Engineer: The target is a DUF72 domain-containing protein from Mesorhizobium: MEKHRCFVGTAGWGIPSRYKDLFPGSGAHLERYSGRLAGVEINSSFYKPHRRETYERWTHSVPEDFRFCVKVPRAVTHEHRLADCEDLIGAFLGQAGGLGRKLAVLLVQLPPSLSFEPRVTEEFFGLLRKQTGSKIACEPRHASWFEQDADALLTGFRVARVAADPARVPAAATPSGWPGLVYFRLHGAPRIYYSDYDTDSLIAIRQRLDAASAAGAEVWCIFDNTVKGHALGNALAIDVMAPQITFNSRNARPSATRLYPNAAQSTVR

The starting binder is a nanobody: EVQLVESGGGLVQAGGSLRLSCVASGITVKLRAMAWYRQPPGNERDWVATILLERLMYADSVKGRFTVSRDNAKNTLYLQMNSLEPEDTATYYCWDQRSRIWGQGTLVTVSS

How does it sit?

Analyst: All structures and outcomes here are computed from models of the interface, not measured. Numbering is sequential along each chain.

The binder's CDR2 lies against a hydrophobic helical surface, with Leu52 on target Leu236 and Ala237, Met57 on Thr199, Ala237 and Met241, and Leu53 on Tyr19 and Leu22. Binder Arg55 and Lys63 form salt bridges with target Asp196 and Asp200, respectively. CDR1 meets target Asp21, while CDR3 reaches Arg36, Asp239 and Val240.

Engineer: Each trial mutates the parent, the best design so far. What does L52K/S99D do?

Analyst: Predicted affinity falls, and the parent stays. Lysine puts a charge where binder Leu52 covered target Leu236 and Ala237, which is probably costly to bury. Ser99 in CDR3 had no steady contact, but the variant has no reliable pose, so neither mutation can be singled out.

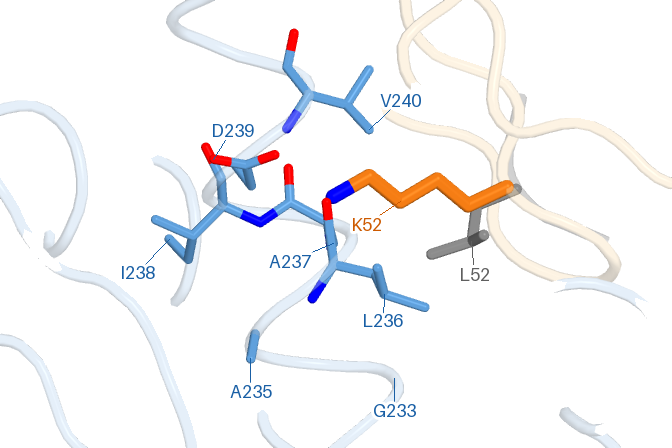
L52K is overlaid on the parent's pose near target Leu236 and Ala237, with the old side chain gray, the new one orange and target residues blue. Here and below, any dashes link polar atoms that lie close in one sampled model; only those that persist from model to model count as bonds in the text.

Engineer: And L52R/S99Q?

Analyst: It is also expected to hurt and is dropped. No dependable pose emerges. Both trials place a positive charge at binder position 52, suggesting that the nonpolar patch opposite prefers leucine.

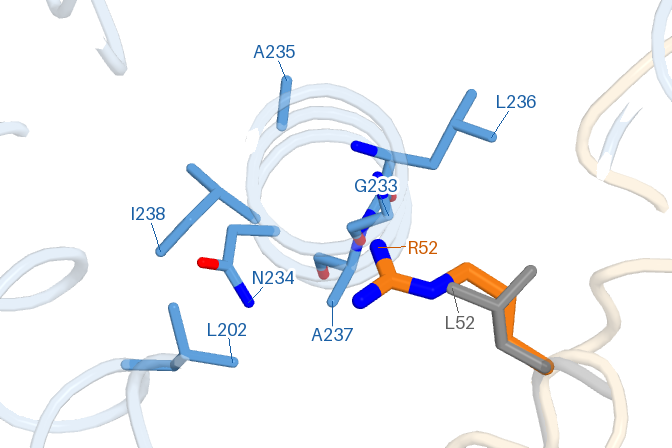
L52R is laid onto the parent's pose beside target Leu202, Leu236 and Ala237.

Engineer: What about S99V/R100I in CDR3?

Analyst: Predicted affinity is about unchanged, so the parent remains. Binder Arg100 only grazed target Phe247. The pose shifts, but neither new hydrophobic side chain finds a steady partner, which may be why they add nothing.

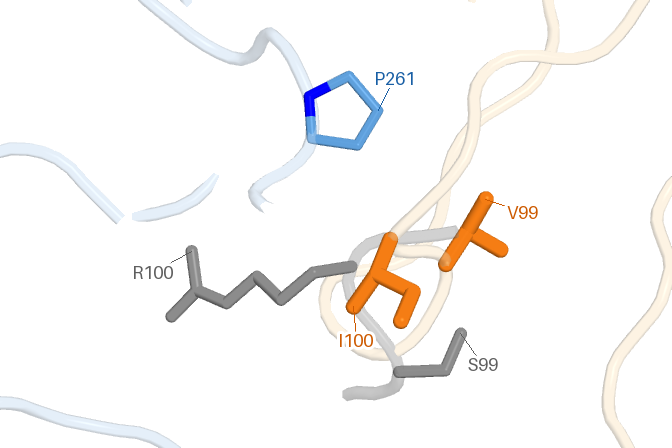
S99V/R100I appears near target Pro261, with the parent laid onto the new pose.

Engineer: How does L31K/Q97N fare?

Analyst: Predicted affinity rises, making this the parent. In CDR1, Leu31 rested on target Asp21, whereas Lys31 just brushes Leu22. In CDR3, the shorter Asn97 keeps contact with target Val240 but loses glutamine's hydrogen bond to Asp239. Those changes don't explain a gain. It may come from the shifted pose, in which binder Arg100 hydrogen-bonds to the backbone of target Arg36.

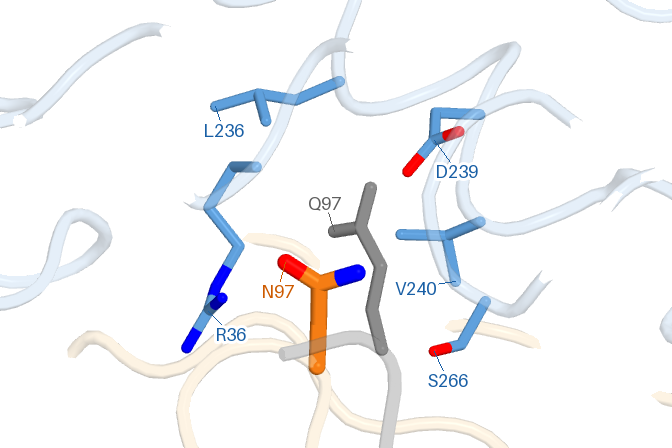
Q97N is shown with target Arg36, Asp239 and Val240.

Engineer: What happens with R32H/R98Y?

Analyst: The predicted effect is neutral, and the pair isn't kept. His32 in CDR1 skims target Leu22 as arginine did. As the pose shifts, binder Tyr98 retains the packing and backbone hydrogen bond with target Arg36. It gains Pro24 but gives up Leu22 and a hydrogen bond to Asp21's backbone, plausibly an even trade.

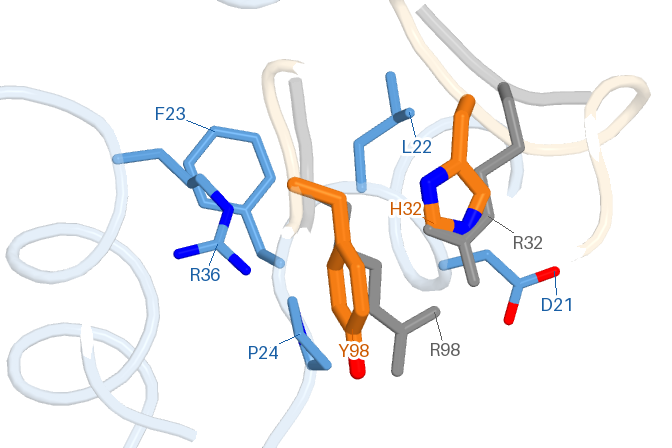
R32H/R98Y is shown with target Asp21, Leu22, Pro24 and Arg36.

Engineer: And L56G/M57E in CDR2?

Analyst: Predicted affinity is far lower, so the parent stands. Binder Leu56 scarcely met target Thr199, but Met57 lay against Thr199, Ala237 and Met241. Glutamate brings a charge to that largely nonpolar site, and glycine may loosen the loop. Both are inferences, since the variant can't be placed with confidence.

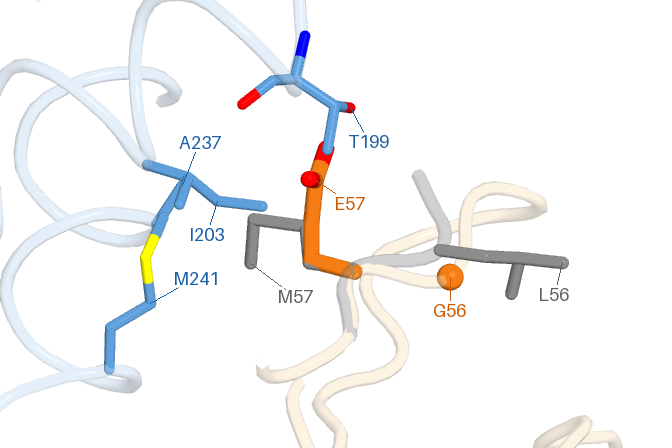
L56G/M57E is overlaid on the parent's pose near target Thr199, Ala237 and Met241.

Engineer: What does K31Y/R100K do?

Analyst: The predicted effect is negative, and it is discarded. Binder Lys31 had only a glancing contact with target Leu22. Binder Arg100 touched target Thr267 and hydrogen-bonded to Arg36's backbone despite their like charges. Lysine might not reproduce that bond, or tyrosine might be too bulky, but the new pose is too uncertain to tell.

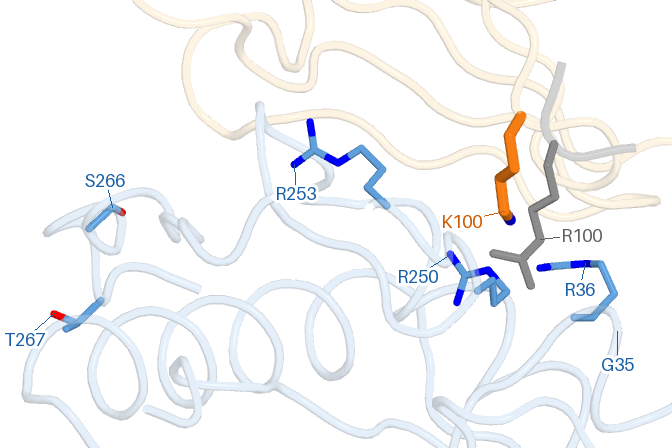
R100K is shown with target Gly35, Arg36 and Thr267.

Engineer: How about L53H/Y58A in CDR2?

Analyst: That pair is expected to hurt, leaving the parent in place. Binder Leu53 rested on target Tyr19, while Tyr58 grazed Ile203. Histidine is more polar than leucine, and alanine removes a ring that may support the loop. Without a trustworthy pose, either could be responsible.

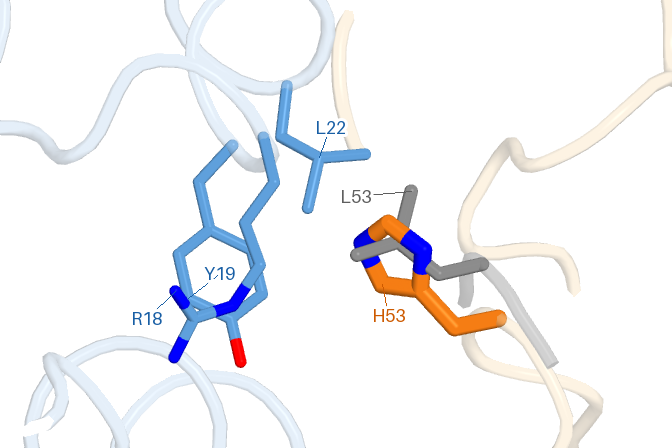
L53H is shown beside target Arg18, Tyr19 and Leu22.

Engineer: And R55S/M57I/R98P?

Analyst: Predicted affinity falls sharply, and none is carried forward. There is no convincing pose, but much was at stake. Serine is unlikely to replace binder Arg55's salt bridge to target Asp196, hydrogen bond to Tyr197's backbone and packing on Leu202. Branched isoleucine may fit the Met57 site poorly. Proline restricts CDR3 and lacks the donors of Arg98, which hydrogen-bonded to target Asp21 and Arg36.

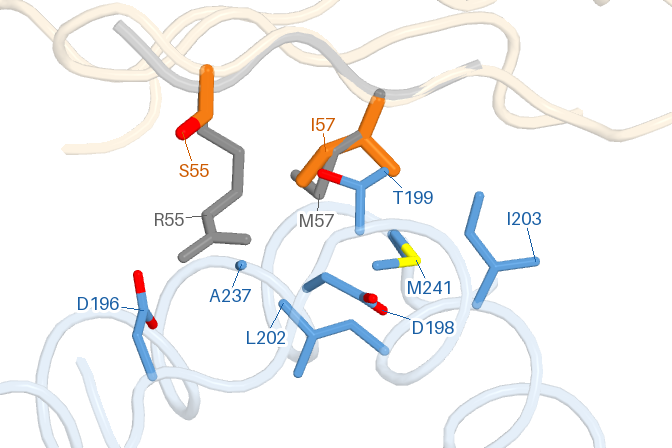
R55S/M57I is laid onto the parent's pose near target Asp196, Thr199, Leu202 and Met241.

Engineer: What comes of R32W/L53Y?

Analyst: Predicted affinity is lower, so the parent is retained. Binder Arg32 brushed target Leu22, and Leu53 lay on nearby Tyr19. Two large rings may crowd that helix, though the variant's placement is unresolved.

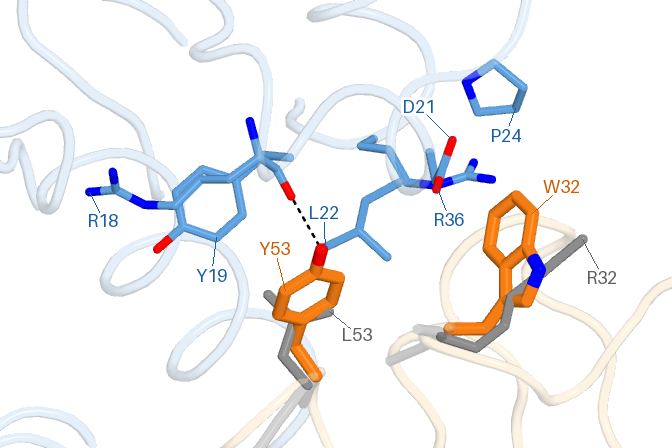
R32W/L53Y is shown with target Tyr19, Leu22 and Arg36.

Engineer: What about R32S/A33V in CDR1?

Analyst: Predicted affinity is far higher, and this becomes the parent. Binder Ala33 hardly reached target Leu22 and Val240, whereas valine sits against Leu22. Ser32 lightly touches target Leu22 and Arg36. The pose shifts, giving binder Lys31 a backbone hydrogen bond to target Arg36 and bringing Asn97 against that residue too, although binder Asp60 nears the like-charged target Asp200. Valine may fill a gap while serine makes room, but their contributions aren't separated.

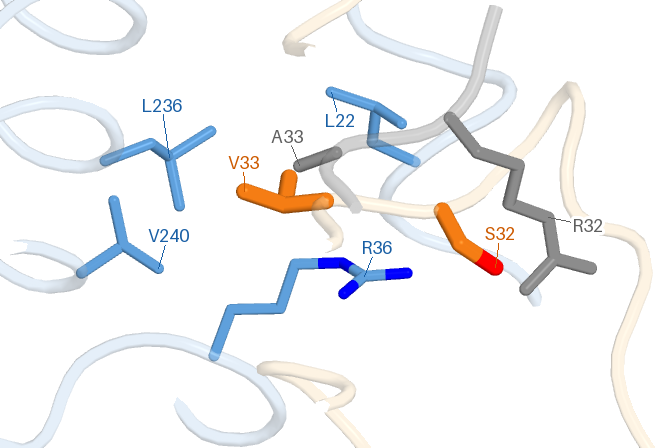
R32S/A33V is shown with target Leu22, Arg36, Leu236 and Val240.

Engineer: How does R98Q/S99N/R100K do?

Analyst: It is expected to help and is adopted as the parent. Binder Gln98 loses target Pro24 but stays against Arg36, now without a like charge. Binder Lys100 adds packing on target Arg258, though the like charges there persist, and Asn99 has no steady partner. The pose moves, costing binder Trp95 its contact with target Val240 and Asn97 its contacts with Arg36. Reduced repulsion may contribute, but R32H/R98Y also removed that charge without benefit, so the explanation is incomplete.

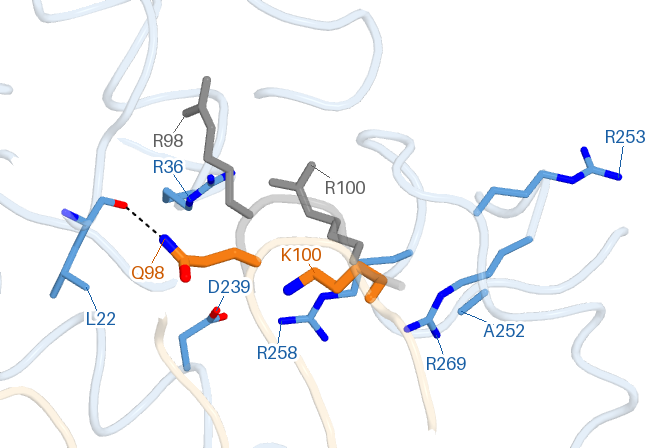
R98Q/R100K is shown with target Arg36 and Arg258.

Engineer: And N97D/K100R?

Analyst: The predicted effect is negative, so the parent holds. In the parent, binder Asn97 hydrogen-bonds to target Asp239. Aspartate keeps the Val240 contact and gains a salt bridge with target Arg36, but sits close to Asp239's negative charge. In the shifted pose, binder Arg100 leaves target Arg258 and merely skims Arg36 and Arg250 through Arg253. The new repulsion and lost packing may outweigh both the salt bridge and binder Asp60's move away from target Asp200.

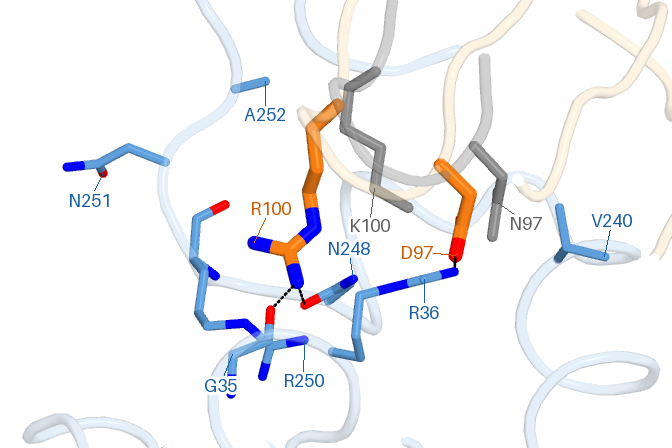
N97D/K100R is shown with target Arg36, Val240 and Arg250.

Engineer: What does L52V/M57F do?

Analyst: Predicted affinity falls steeply, and the pair is set aside. Binder Val52 still meets target Leu236 and Ala237, while Phe57 keeps methionine's partners and adds Leu202. The pose shifts, bringing binder Val33 onto target Leu236 and Asp60 away from target Asp200. These contacts don't explain the loss. Perhaps a shorter branch and a rigid ring fit less snugly.

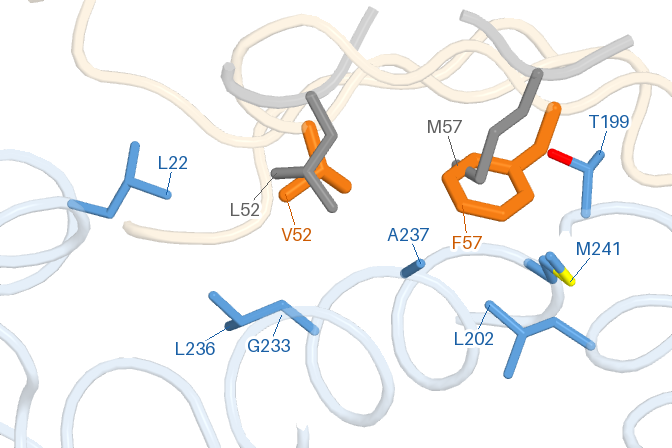
L52V/M57F is shown with target Leu202, Leu236, Ala237 and Met241.

Engineer: Which design is best overall?

Analyst: The one carrying L31K/R32S/A33V/Q97N/R98Q/S99N/R100K, with a confidently modelled interface and far higher predicted affinity than the start: EVQLVESGGGLVQAGGSLRLSCVASGITVKKSVMAWYRQPPGNERDWVATILLERLMYADSVKGRFTVSRDNAKNTLYLQMNSLEPEDTATYYCWDNQNKIWGQGTLVTVSS

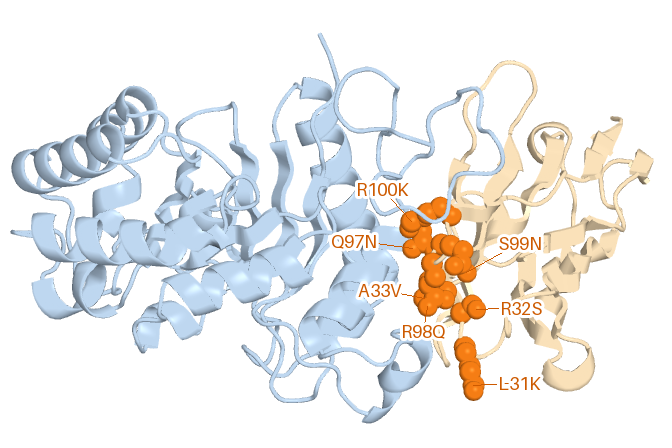
The whole complex shows the target in pale blue and the binder in pale orange, with mutated side chains as orange spheres.

Engineer: So what does this target want from a binder?

Analyst: The predictions favor an aliphatic core: binder Leu52 on target Leu236 and Ala237, flexible Met57 on Thr199, Ala237 and Met241, Leu53 on Tyr19 and Leu22, and Val33 on Leu22 and Val240, beside a small Ser32. The framework supports it, with Trp47 on target Ile203 and Met241 and Tyr37 hydrogen-bonding to the target backbone, though neither was varied.

Around that core, they favor positive binder residues at 55 and 63 facing target Asp196 and Asp200, and neutral amides at 97 and 98 facing Asp239 and Arg36. They disfavor charge or altered shape at binder positions 52 and 57, polar rings at 53 and an acid at 97. Because every trial combined mutations, each single-position preference remains an inference.